# Reading the interface of a minibinder with a cyclic phosphodiesterase

Target, a putative cyclic phosphodiesterase from Roseobacter: MDHNKPVPHSVWLCPQIGQGPPLTEEIAAYAQRFGTAVFEPHVTLLGDLRTAPQLTVAACRSLSGRLPKTTACISRVSQTADFFMSLFLDLDITEAVTSARAELASALGMALPQPFRPHLSLAYGLPAGEPGQQALQELSDRLVGQTLTLHELKVVFSAKEIAIEDWRAIHVEHLN

Starting binder, 79 residues: GVVDSPEAMAKRAFYKGKIDKVLDKMKANLDDDAAKAKLKKKFMPLAKKFGKLAKSKASKKEHQKLLFAMQRLTSKDPP

The predicted pose of the binder on its target:
């Protein structure tokens, strides 16, 4: 193990749970049906970060005074072939979120990754063709048009190299 | 010599098919030699471990866990 390499991590915006769509329940249902992972509902602002985690925490603390809690609207239920974008909700977000993401990248001394597709995953790594067209339509009928309140900013030891059951938040900022 | 049960052979073939798809994703990233080399360093120990599991009576859950680890490594989108 190279002791000089920082632990990979992400910055997440997290929705308020217990209001609006039942995101935790949806994630648990897909995990039970398909044997996939359970994970916390979130929107990734930046991932695969290799900065010192304390620098990332400091950047998030500074940002939290300027980023209010915001709403996001579920615009579509979508899939791709990528493991971490297997079944997800596309989100219409406010400019405050886009600006916060750019400020974080700047504070960390990194180029802003592009393009940005704001989304919240319901399942990772589903088999091709799952959950099927009828299930997608039923999800869309239930969820599209609903809003989320993005109220927490988290620094999380999450990355493709880390087993999902070992992901853990190391810092949380509550947004006003 | 020693031949696995029909169930073990079917399980091995099923997961081999899944692993071949992961290898195809790796080949799709051939245009970036640095990324390819980094991915190969992370991927090869898992593929070797999978080969050992395929010759054993390891559970479906153990095979799936290892397959997901390999699939995660091919992801372009950070979690």

The binder's third helix lies against target loops bearing Thr36, Phe83, Phe84 and Lys160. Its C-terminal tail runs past target Asp82 and ends near target Trp12 and Trp167. All structures and binding effects here are model predictions, and experiments might show otherwise.

## 1. K65R/S75K

Binder Lys65 forms a salt bridge with target Glu165, while Ser75 hydrogen-bonds to target Asp82 and Lys160 and rests on Phe84. With K65R/S75K, the binder likely ranks far below the starting design. No reliable complex emerges. Lysine may be too long for the serine's niche, though the substitutions cannot be separated.

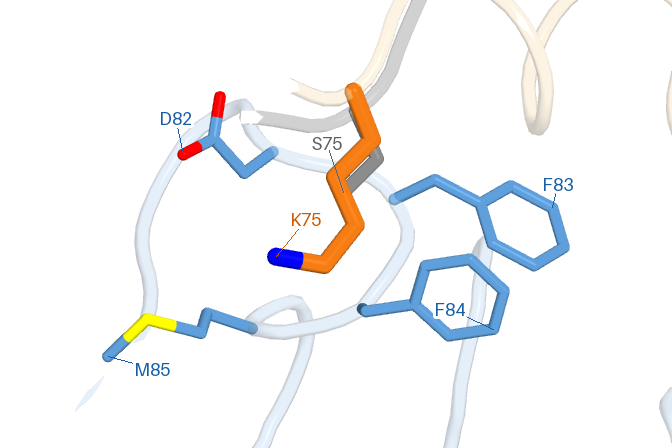
S75K is shown with target Asp82, Phe83, Phe84 and Met85, with the old side chain gray, the new one orange and target residues blue. In every panel, a dashed line is a polar contact in that particular model; the text follows the consensus of the predictions, so the two can differ.

## 2. K57P/P79L

Binder Lys57 has no lasting target contact. Pro79 lies against target Phe84, Ala159 and Trp167, anchored by backbone hydrogen bonds. The predicted affinity conferred by K57P/P79L exceeds that of the starting design, making this the current lead.

Pro57 stays off the interface, while Leu79 adds packing with target Ser158 and Lys160. Fuller filling of this site may help, although a contribution from Pro57 remains possible.

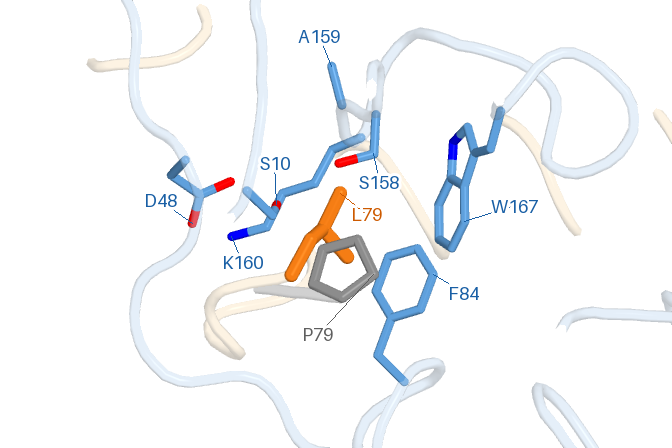
P79L is shown with target Phe84, Ser158, Ala159, Lys160 and Trp167.

## 3. F68V/Q71V

Binder Phe68 spans target Thr36, Phe83 and Gly125, and Gln71 also leans on Phe83. As long as F68V/Q71V is included, the binder is expected to underperform the current lead. Both valines reach only Phe83. They probably cover too little surface, and their beta branching suits helices poorly.

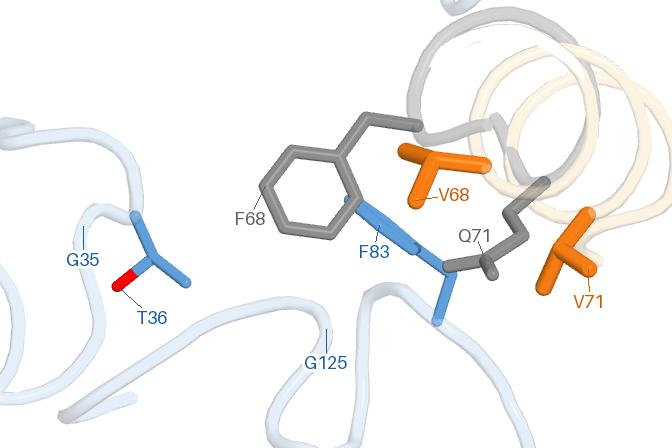
F68V/Q71V is shown with target Gly35, Thr36, Phe83 and Gly125.

## 4. L30Y/R72Y

Binder Leu30 grazes target Arg50 and Glu161. Arg72 lies along target Phe83, Phe84 and Ile164 and hydrogen-bonds to the Lys160 backbone. Introduced into the current lead, L30Y/R72Y produces a large loss in predicted binding.

Tyr30 settles against Glu161, and Tyr72 keeps the hydrogen bond but misses Ile164. A rigid ring may fit less well than arginine's flexible chain.

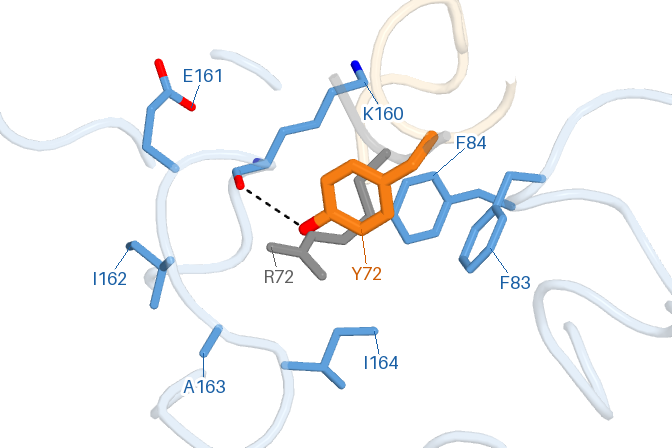
R72Y is shown with target Phe83, Phe84, Lys160 and Ile164.

## 5. L30I/R72M/P78L

Alongside binder Leu30 and Arg72, this variant changes Pro78, which brushes target Thr44, Gly47 and Asp48. By the model's reckoning, it is a much weaker binder than the current lead. Its placement is uncertain. Methionine lacks arginine's hydrogen-bonding tip, which is one possible cause.

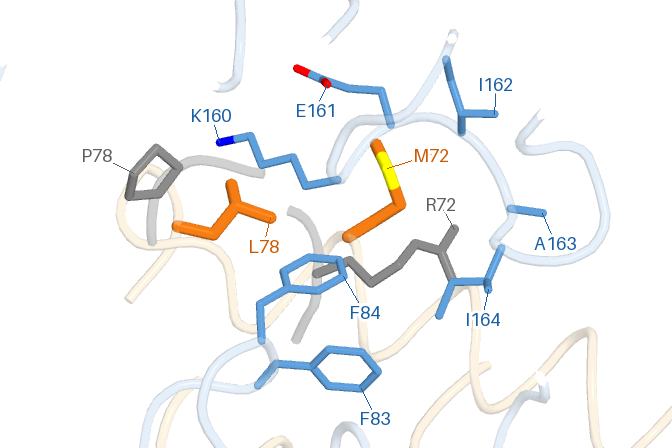
R72M/P78L is shown with target Phe83, Phe84, Lys160 and Ile164.

## 6. D77N/L79M

Binder Asp77 contacts target Phe84, Met85 and Lys160, and Leu79 sits beside target Trp167. With D77N/L79M, the binder likely ranks above the current lead, and both substitutions carry forward.

Asn77 hydrogen-bonds to target Asp82, and Met79 extends to target Asp48. A neutral amide plausibly suits this acidic neighborhood better than a carboxylate, but either substitution could account for the gain.

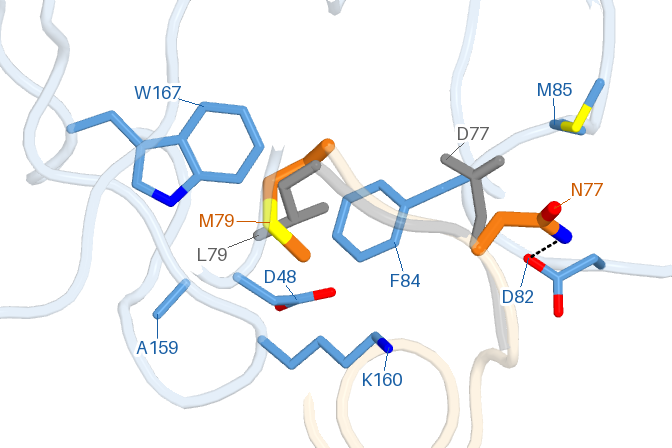
D77N/L79M is shown with target Asp48, Asp82, Phe84, Met85 and Trp167.

## 7. R72I/S75N/P78Y

Binder Arg72 and Ser75 both engage target Phe84 and the Lys160 backbone, while Pro78 rests on target Gly47. The computed affinity conferred by R72I/S75N/P78Y trails that of the current lead by a wide margin. The model finds no convincing arrangement, perhaps because neighboring polar anchors change together.

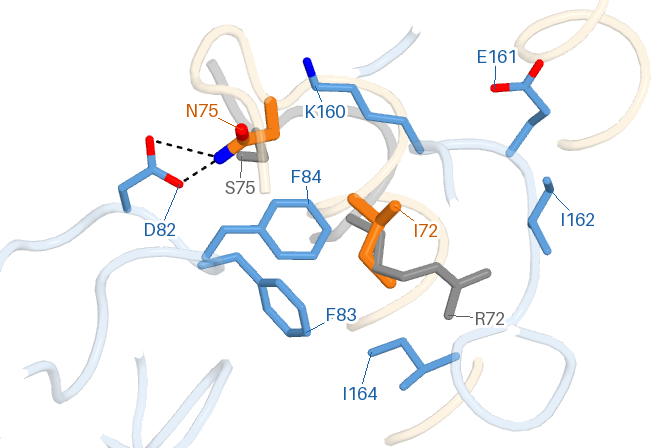
R72I/S75N is shown with target Asp82, Phe83, Phe84 and Lys160.

## 8. L30E/F68W/P78N

Binder Leu30 sits near target Glu161, Phe68 covers target Thr36 and Phe83, and Pro78 meets target Gly47. With L30E/F68W/P78N included, the binder is expected to fall well short of the current lead.

Trp68 adds a hydrogen bond to the target's Gly125 backbone, and Asn78 reaches target Asp48. However, Glu30 places negative charge near Asp48 and Glu161, and repulsion may outweigh those additions.

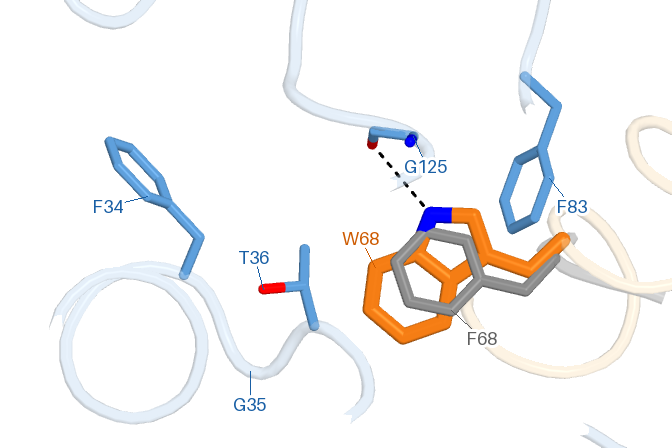
F68W is shown with target Gly35, Thr36, Phe83 and Gly125.

## 9. Q64A/K65R

Binder Gln64 hydrogen-bonds to the backbone of target Phe34 and contacts Gly35, while Lys65 now only skims target Glu165. Introduced into the current lead, Q64A/K65R produces a steep drop in modelled binding. Neither new residue holds a contact. Losing the glutamine's hydrogen bond seems the likelier cause, since Lys65 made so little contact.

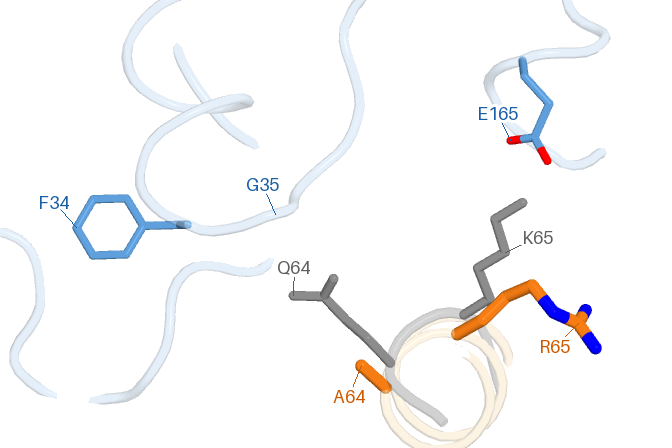
Q64A/K65R is shown with target Phe34, Gly35 and Glu165.

## 10. F68L/Q71Y

Binder Phe68 and Gln71 share target Phe83, with Phe68 also reaching Thr36 and Gly125. By the model's reckoning, the F68L/Q71Y variant is a weaker binder than the current lead.

Tyr71 gains contacts with target Ala81 and Asp82, but Leu68 scarcely reaches the target. As with valine, a smaller side chain at 68 appears to leave this patch underfilled.

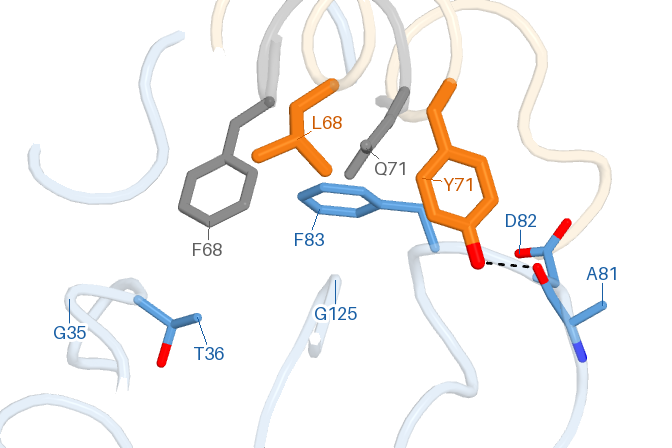
F68L/Q71Y is shown with target Thr36, Ala81, Asp82, Phe83 and Gly125.

## 11. K65R/P78V/M79P

Binder Lys65 is marginal to the interface, Pro78 touches target Gly47, and Met79 stretches between target Asp48 and Trp167. With K65R/P78V/M79P, the binder likely ranks above the current lead and replaces it.

Arg65 makes no stable contact, and Val78 covers both Gly47 and Asp48. The restored Pro79 touches less than methionine did but retains target Phe84, Ala159 and Trp167. Contacts alone do not explain the gain, though proline may stiffen the tail helpfully. Arg65 is evidently tolerated here, which points toward its partners in variants 1 and 9.

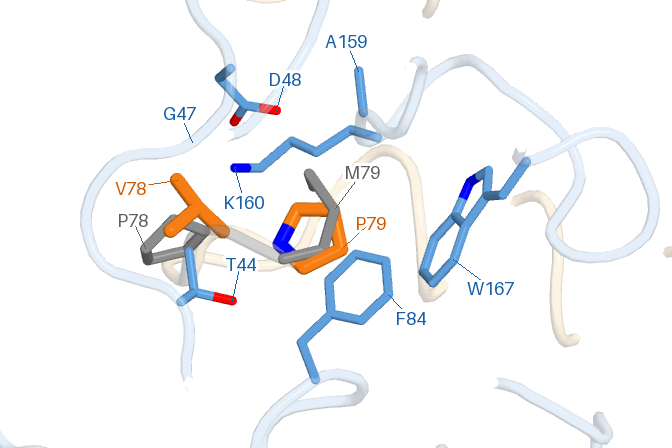
P78V/M79P is shown with target Thr44, Gly47, Asp48, Phe84 and Trp167.

## 12. R72K/K76H

Binder Arg72 hydrogen-bonds to the backbone of target Lys160, and Lys76 uses its own backbone to bond to target Asp82. The predicted affinity conferred by R72K/K76H lies far below that of the current lead.

His76 preserves its bond, while Lys72 keeps the packing but bonds to target Ile162 instead. Arginine's shape may matter beyond its charge, although removing a lysine near Asp82 could also hurt.

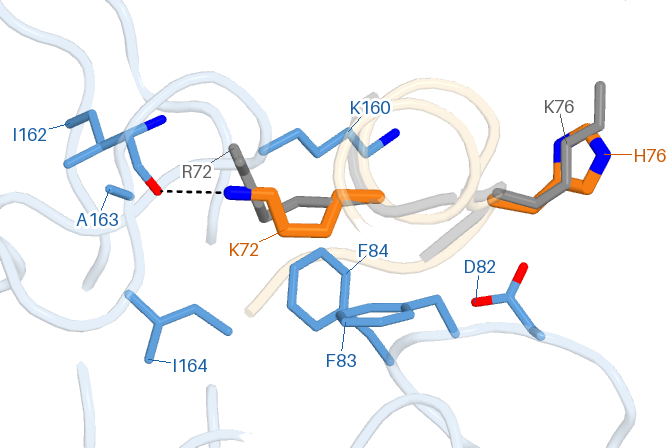
R72K/K76H is shown with target Asp82, Phe83, Phe84, Lys160 and Ile162.

## 13. L73Q/N77D

Binder Leu73 rests on target Glu161, and Asn77 hydrogen-bonds to target Asp82. As long as L73Q/N77D is included, the binder is expected to badly underperform the current lead. Gln73 makes only glancing contact, and Asp77 trades the hydrogen bond for a like-charge encounter. This supports, without proving, the value of Asn77 in variant 6.

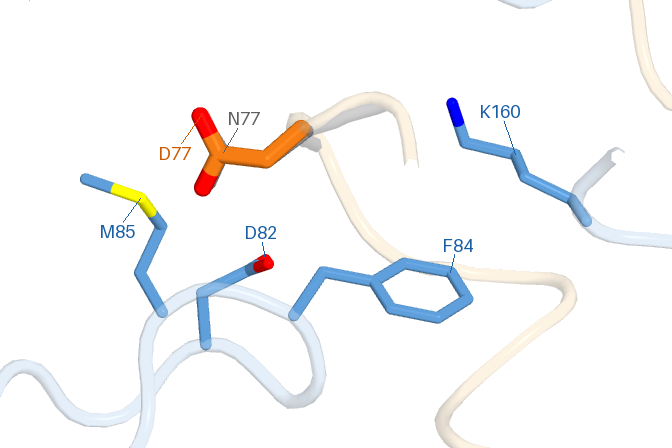
N77D is shown with target Asp82, Phe84, Met85 and Lys160.

## 14. S75F/P79S

Binder Ser75 bonds to target Asp82, and Pro79 nestles against target Phe84 and Trp167. Introduced into the current lead, S75F/P79S produces a large loss in computed binding. No dependable pose results. Phenylalanine may crowd the serine's site, while Ser79 offers the aromatic rings little nonpolar surface.

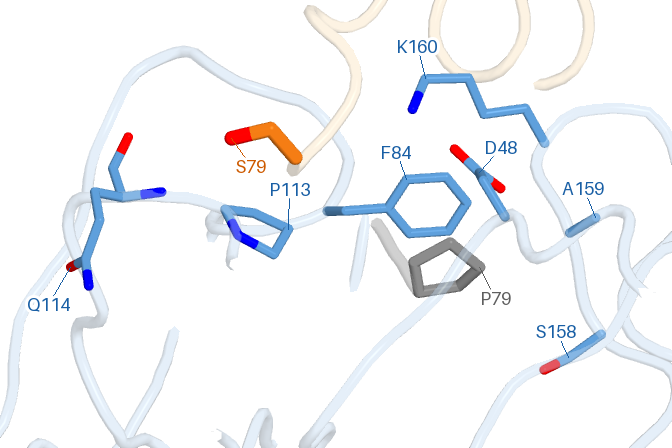
P79S, laid onto the earlier design's pose, is shown with target Asp48, Phe84, Ala159 and Lys160.

## 15. Q64H/K76Q/P79I

Binder Gln64 engages target Phe34 and Gly35, while the backbones of Lys76 and Pro79 bond to target Asp82 and Thr44, respectively. By the model's reckoning, this variant binds much more weakly than the current lead.

Gln76 and Ile79 keep those bonds, and Ile79 adds contacts. His64 loses the Phe34 hydrogen bond, and binder Lys61 loses one to Gly35, suggesting that this end of the interface loosens.

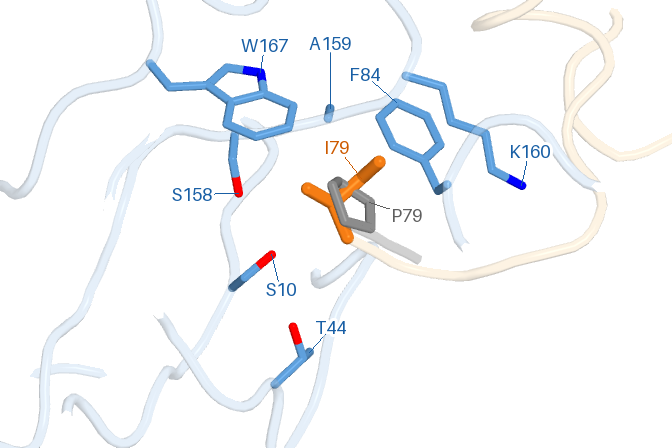
P79I is shown with target Thr44, Phe84, Ala159, Lys160 and Trp167.

## 16. R72L/N77V/P79V

Binder Arg72 and Asn77 hydrogen-bond to target Lys160, Asn77 also bonds to Asp82, and Pro79 meets target Trp167. With R72L/N77V/P79V, the binder likely ranks far below the current lead. All the new side chains pack against the target, but the hydrogen bonds from 72 and 77 disappear. Nonpolar contact apparently cannot replace them.

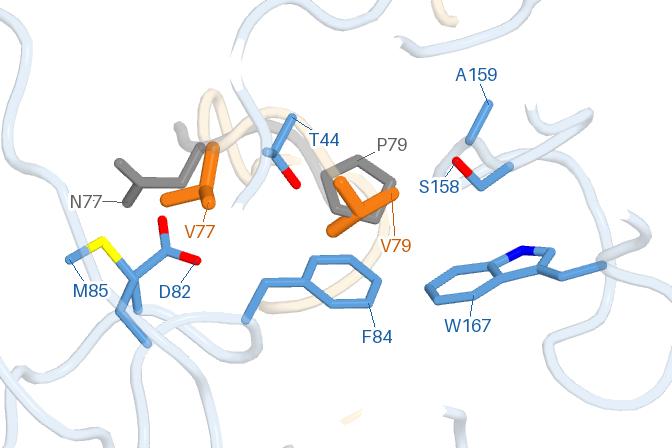
N77V/P79V is shown with target Asp82, Phe84, Met85 and Trp167.

## 17. L73F/S75N

Binder Leu73 contacts target Glu161, and Ser75 sits between target Asp82 and Phe84. The predicted affinity conferred by L73F/S75N falls far short of the current lead's. The model cannot place this variant with confidence, as with every replacement of Ser75, so even asparagine may be too large there.

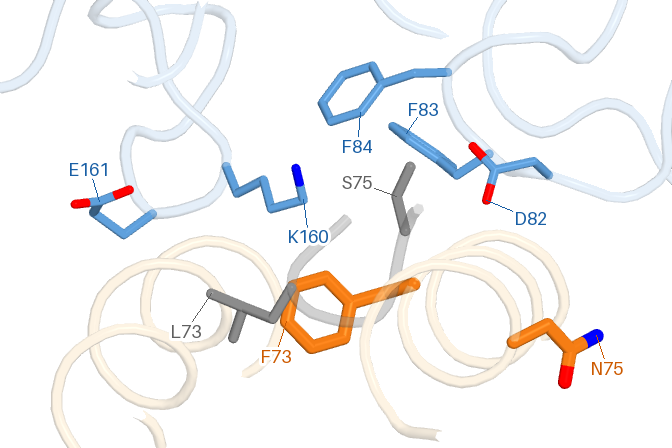
L73F/S75N, laid onto the earlier design's pose, is shown with target Asp82, Phe84, Lys160 and Glu161.

## What the predictions favor

Variant 11 is the best design overall. It carries K57P/K65R/D77N/P78V, has a confidently modelled interface, and is predicted to bind far better than the starting design.

Final binder: GVVDSPEAMAKRAFYKGKIDKVLDKMKANLDDDAAKAKLKKKFMPLAKKFGKLAKSPASKKEHQRLLFAMQRLTSKNVP

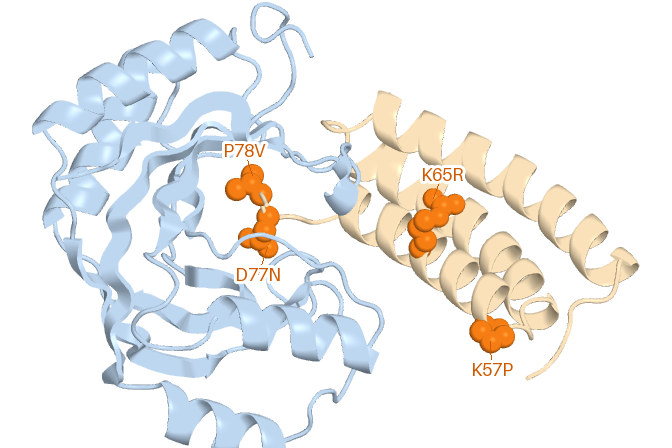
The final complex shows the target in pale blue, the binder in pale orange and the side chains that differ from the start as orange spheres.

Because substitutions always came in groups, each preference is an inference. On the binder's third helix, the predictions favor glutamine at 64 to bond with the target's Phe34 backbone, and phenylalanine at 68 to cover target Thr36 and Phe83. They also favor arginine at 72, which combines packing on target Phe83 and Phe84 with a hydrogen bond to Lys160, and leucine at 73 against target Glu161.

In the tail, they favor a small serine at 75 and a neutral asparagine at 77, both bonding to target Asp82. Valine fits at 78 beside target Gly47 and Asp48. Position 79 suits a nonpolar residue against target Phe84 and Trp167, with proline, leucine and methionine each appearing in a lead.

The changes to avoid are enlarging Ser75, replacing Arg72 or Gln64, shrinking Phe68, and placing negative charge near target Asp48, Asp82 or Glu161.